Designing a nanobody against an ABM domain-containing protein from Burkholderiales

Sequence of the target, the ABM domain-containing protein: MNAAQKPRVTDGHVVTVYFQVRSEHLDDFRQAILENAHASLTLEFGCLAFDVCEDVERQKFFLYELYTSARAFAEHLETTHFKAFDSMSSKWISDKTVTQYARLTSGVPAMQHEED

Sequence of the starting binder, a nanobody (VHH): EVQLVESGGGLVQPGGSLRLSCAASGVTSSNNAMGWFRQAPGKGREFVATHIITKGEVRTNYADSVKGRFTISRDNAGNSVYLQMNSLRAEDTAVYYCLFKRLGPRPGDPVYYYWGQGTQVTVSS

The site includes a target helix bearing L34, E35, H38, L41 and T42, a loop from E44 to C47, and the strand residues L48 and L66. The nanobody's CDR3 loop reaches across these elements, while residues from all its CDRs and its framework meet target F45. Numbering is sequential along each chain and follows no antibody scheme.

Each mutant is compared with the baseline, the best design up to that point, and every change is in the nanobody. All structures and binding effects here are computed estimates that only experiments could confirm.

Problem: What does L99R, in CDR3, do to binding?

Solution: It is predicted to weaken binding greatly and is dropped. Binder L99 rests against target F45 and L48, whereas with arginine the model finds no reliable binding arrangement. A long, charged side chain probably fits poorly against these hydrophobic residues, which offer little to replace the water it would shed.

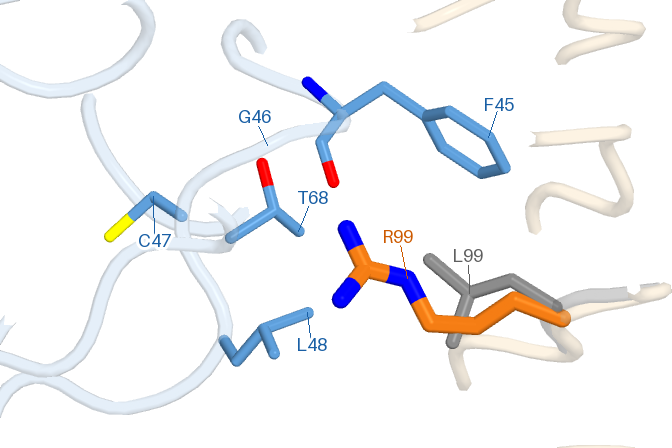
L99R placed on the baseline pose, with the old side chain in gray, the new one in orange, and target F45, G46, C47, L48 and T68 in blue. Here and below, any dashes link polar atoms that lie close in one sampled model; the discussion ignores those that don't recur across predictions.

Problem: How does K101F, also in CDR3, fare?

Solution: By the model, this mutant is far less likely to bind, so lysine stays. Binder K101 hydrogen-bonds to the backbone of target L41, E44 and C47 and lies against F45. With phenylalanine, the nanobody's placement becomes uncertain. The ring cannot donate hydrogen bonds to backbone oxygens as lysine's amino group does, which plausibly explains the loss.

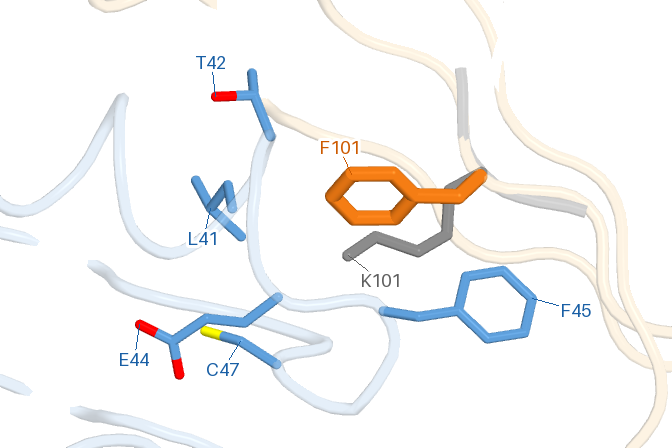
K101F placed on the baseline pose, beside target L41, T42, E44, F45 and C47.

Problem: What follows from Y113F, near the end of CDR3?

Solution: The change is predicted to be harmless, but it brings no clear gain and is not kept. Like tyrosine, phenylalanine touches target L48 and L66. The pose shifts, and the ring also meets target M111 and Q112. The tyrosine hydroxyl thus appears dispensable.

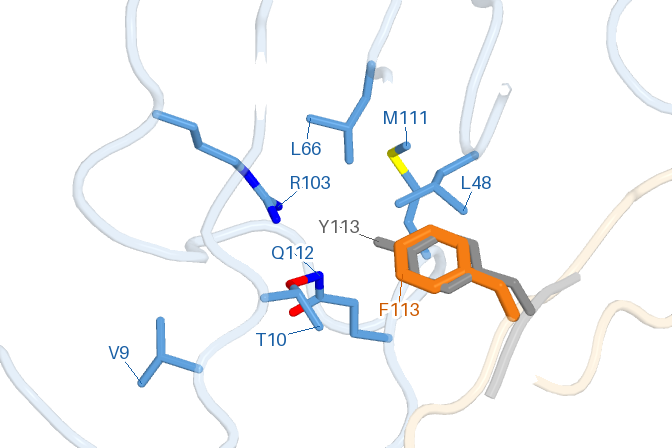
Y113F among target residues including L48, L66, M111 and Q112.

Problem: What is the effect of L99N in CDR3?

Solution: It is predicted to be very harmful, and leucine remains. Packing against target F45 and L48 gives way to a complex the model cannot settle on. Asparagine is close to leucine in size, so its polar amide is the likely difficulty on this oily surface.

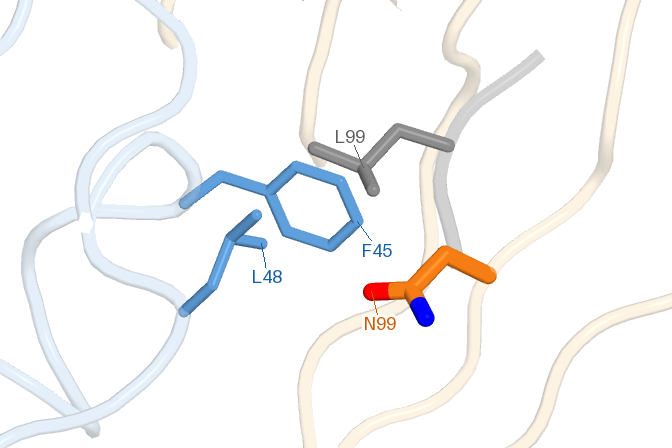
L99N beside target F45 and L48.

Problem: How does the CDR3 mutant K101M compare with the baseline?

Solution: Predicted binding is much weaker, and the mutant is discarded. No dependable pose emerges. Methionine is long and flexible like lysine and could in principle lie against target F45, but it cannot donate hydrogen bonds to the backbone of L41, E44 and C47. This suggests that lysine's charged tip matters.

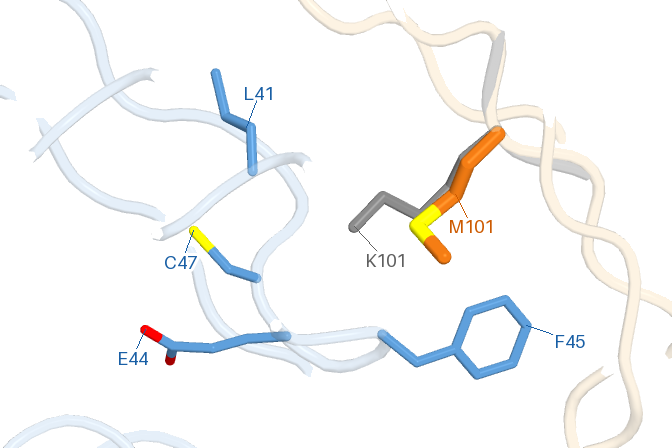
K101M placed on the baseline pose, with target L41, E44, F45 and C47.

Problem: What happens with L99M in CDR3?

Solution: The model rates this mutant about as likely to bind as the baseline, which stays in place. Methionine touches target F45 and L48 just as leucine does. Set beside arginine and asparagine, it suggests that position 99 needs hydrophobic character but allows some freedom of shape.

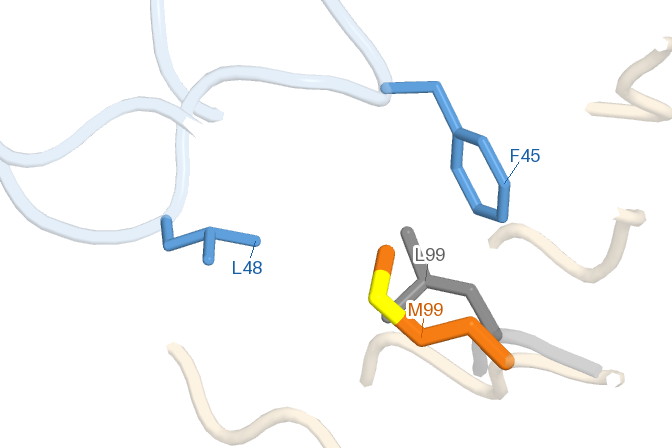
L99M beside target F45 and L48.

Problem: What does T50I do in CDR2?

Solution: It is predicted to weaken binding, so threonine is retained. Binder T50 sits against target F45, but the isoleucine mutant cannot be placed with confidence. Isoleucine is larger and lacks the hydroxyl, so either crowding or the lost polar group could be responsible.

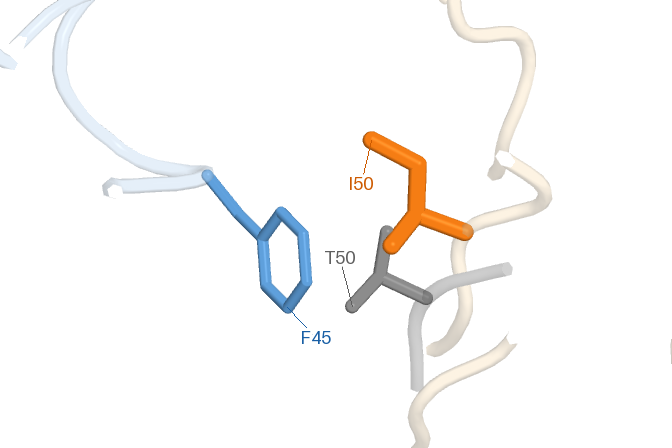
T50I next to target F45.

Problem: How does A33L, in CDR1, affect binding?

Solution: The predicted harm is large, and the change is rejected. The methyl group of binder A33 touches target F45, while leucine leaves the complex poorly defined. The larger side chain may take up room that the target's ring needs.

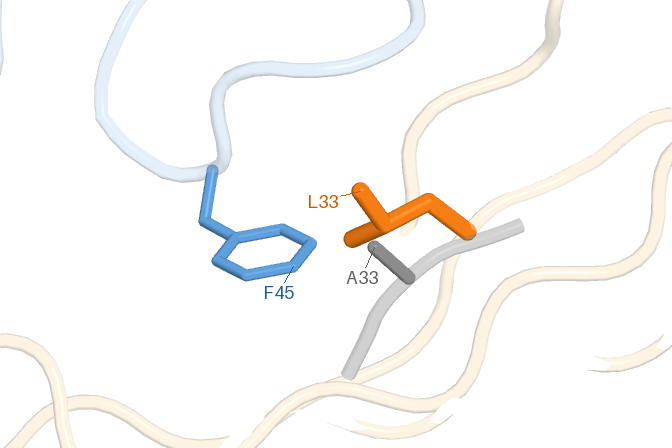
A33L next to target F45.

Problem: What about A33V at the same position?

Solution: This mutant is also far less likely to bind, by the model, and alanine stays. Alanine's contact with target F45 gives way to an uncertain pose. Valine is smaller than leucine but branches close to the backbone, so the space here seems too tight for even modest extra bulk.

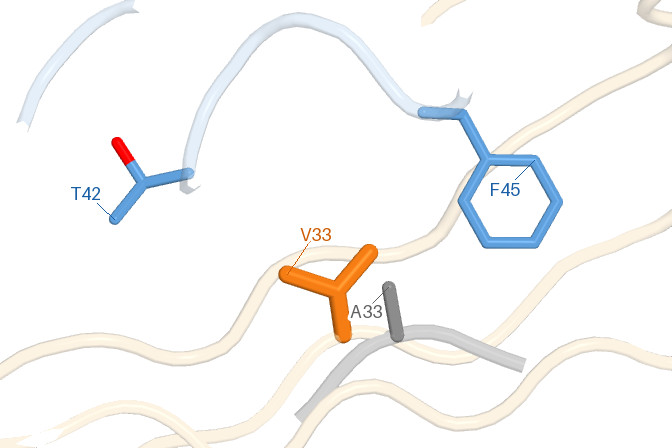
A33V with target T42 and F45.

Problem: What follows from G35S in CDR1?

Solution: It is predicted to be harmful and is set aside. Binder G35 only grazes target F45, yet with serine no convincing complex is found. Having no side chain may leave room for the ring, or glycine may suit the nanobody's local fold. So faint a contact does not settle the cause.

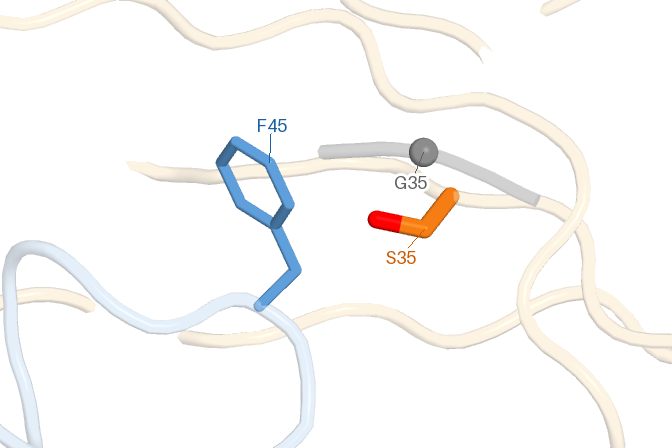
G35S next to target F45.

Problem: How does P107I, in CDR3, fare?

Solution: It is predicted to strengthen binding, and this mutant becomes the baseline. Both proline and isoleucine lie against L34, E35 and H38 on the target helix, so the contacts alone do not explain the gain. Isoleucine may cover that surface more closely, or removing proline's backbone constraint may let the loop settle better.

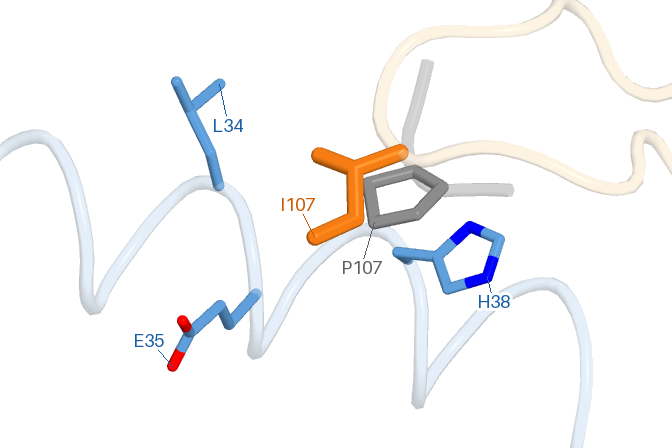
P107I beside target L34, E35 and H38.

Problem: With P107I in place, what does the neighboring change R106S do?

Solution: Predicted binding is essentially unchanged, and arginine is kept. Either residue forms a hydrogen bond to target H38 through its backbone. That bond does not use the side chain, which may be why the loss of length and charge matters little.

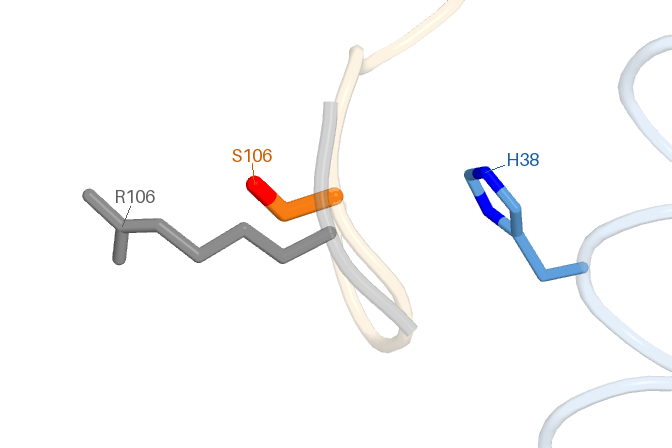
R106S next to target H38.

Problem: What is the effect of Y113L in CDR3?

Solution: It is predicted to be harmless, with no advantage that would carry it forward. Leucine still touches target L48 but no longer reaches L66. Elsewhere, binder I52 gains contact with target L43, and binder W115 with target L48. Binder L99 loses contact with target L48, and binder K101 loses a bond that this baseline makes to the backbone of target F45. These gains and losses may roughly cancel.

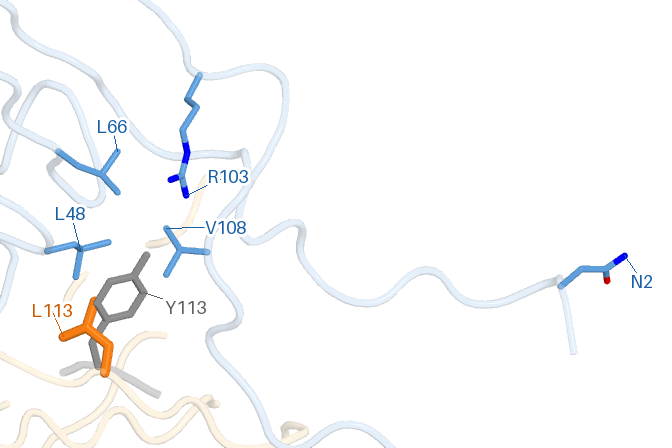
Y113L among target residues including L48 and L66.

Problem: How does the CDR2 mutant I52L compare with the baseline?

Solution: The change is predicted to be helpful and joins P107I in the baseline. Binder I52 has no consistent contact with the target, whereas leucine brushes target T42 and L43. Binder K101 loses its bond to the backbone of target F45. Moving the side chain's branch outward may suit the end of the helix, though such light contact explains little.

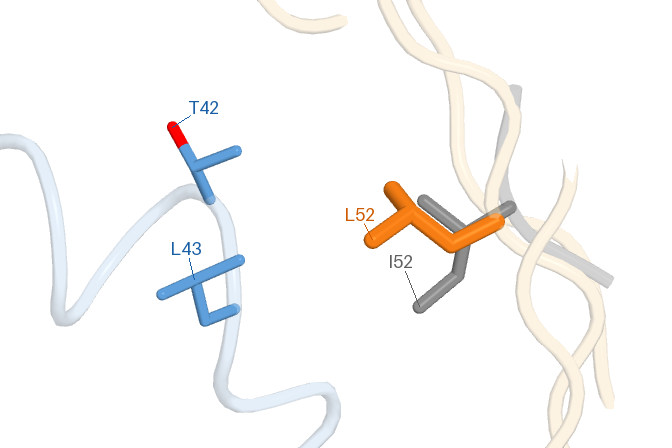
I52L beside target T42 and L43.

Problem: On the P107I+I52L baseline, what happens with K101N in CDR3?

Solution: Binding is predicted to weaken sharply, so lysine remains. Its bonds to the backbone of target L41, E44 and C47 and its packing against F45 give way to an unreliable pose. Asparagine can donate hydrogen bonds, but it is short and neutral. Together with phenylalanine and methionine, it suggests a need for lysine's combination of reach and a charged donor group.

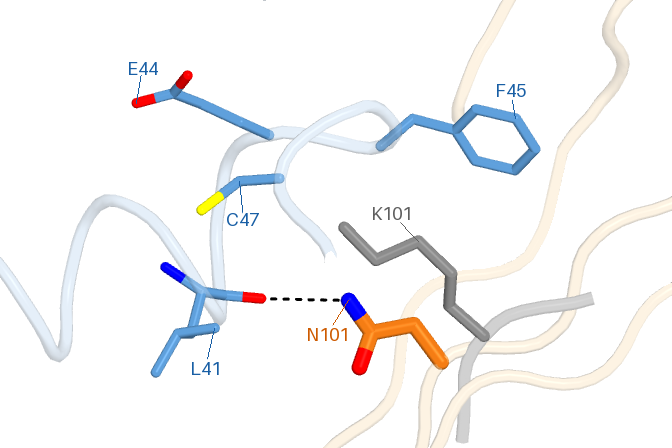
K101N with target L41, E44, F45 and C47.

Problem: What does the CDR3 change R106S do on the P107I+I52L baseline?

Solution: The model finds no real difference, and the change is not adopted. Here binder R106 only skims target H38, while serine makes a backbone hydrogen bond to it. Meanwhile, R45 in the binder's framework loses its bond to the backbone of target D11, perhaps offsetting the gain.

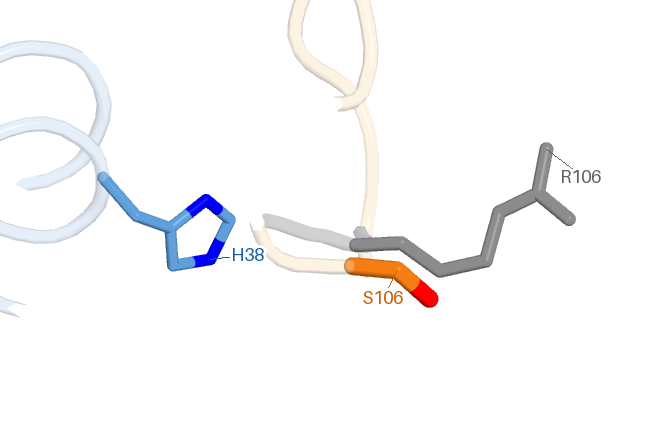
R106S shown with target H38.

The best design overall is P107I+I52L. By the model, it is far more likely to bind than the starting nanobody, though confidence in its predicted interface is moderate.

Its sequence is: EVQLVESGGGLVQPGGSLRLSCAASGVTSSNNAMGWFRQAPGKGREFVATHLITKGEVRTNYADSVKGRFTISRDNAGNSVYLQMNSLRAEDTAVYYCLFKRLGPRIGDPVYYYWGQGTQVTVSS

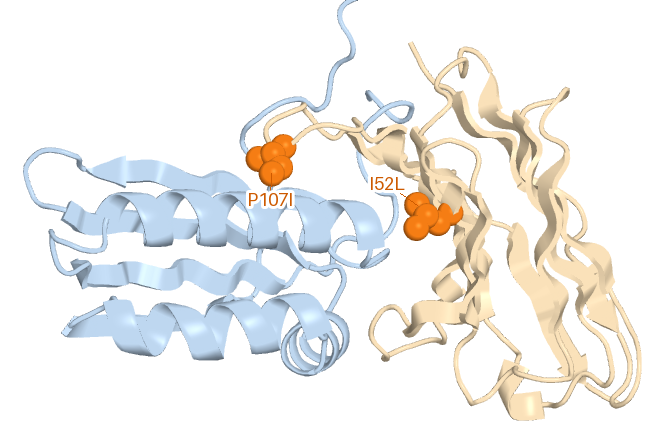
The whole final complex, with the target in pale blue, the nanobody in pale orange and the side chains of P107I+I52L as orange spheres.

For this target, the predictions favor a snug, mostly hydrophobic pocket around target F45, formed by binder A33, F37, F47, T50, L99 and K101. They favor keeping alanine at 33, glycine at 35 and threonine at 50, with leucine or methionine at 99. Lysine at 101 appears to anchor the interface by bonding to the target backbone where the helix turns into the loop. The changes to avoid are added bulk at 33, 35 or 50, polar or charged side chains at 99, and replacement of K101.

Away from that pocket, the predictions allow more freedom. Along the target helix they favor branched hydrophobic side chains, specifically isoleucine at binder 107 against target L34, E35 and H38, and leucine at binder 52 near target T42 and L43. Binder position 113 accepts tyrosine, phenylalanine or leucine against target L48, and position 106 does about equally well with arginine or serine.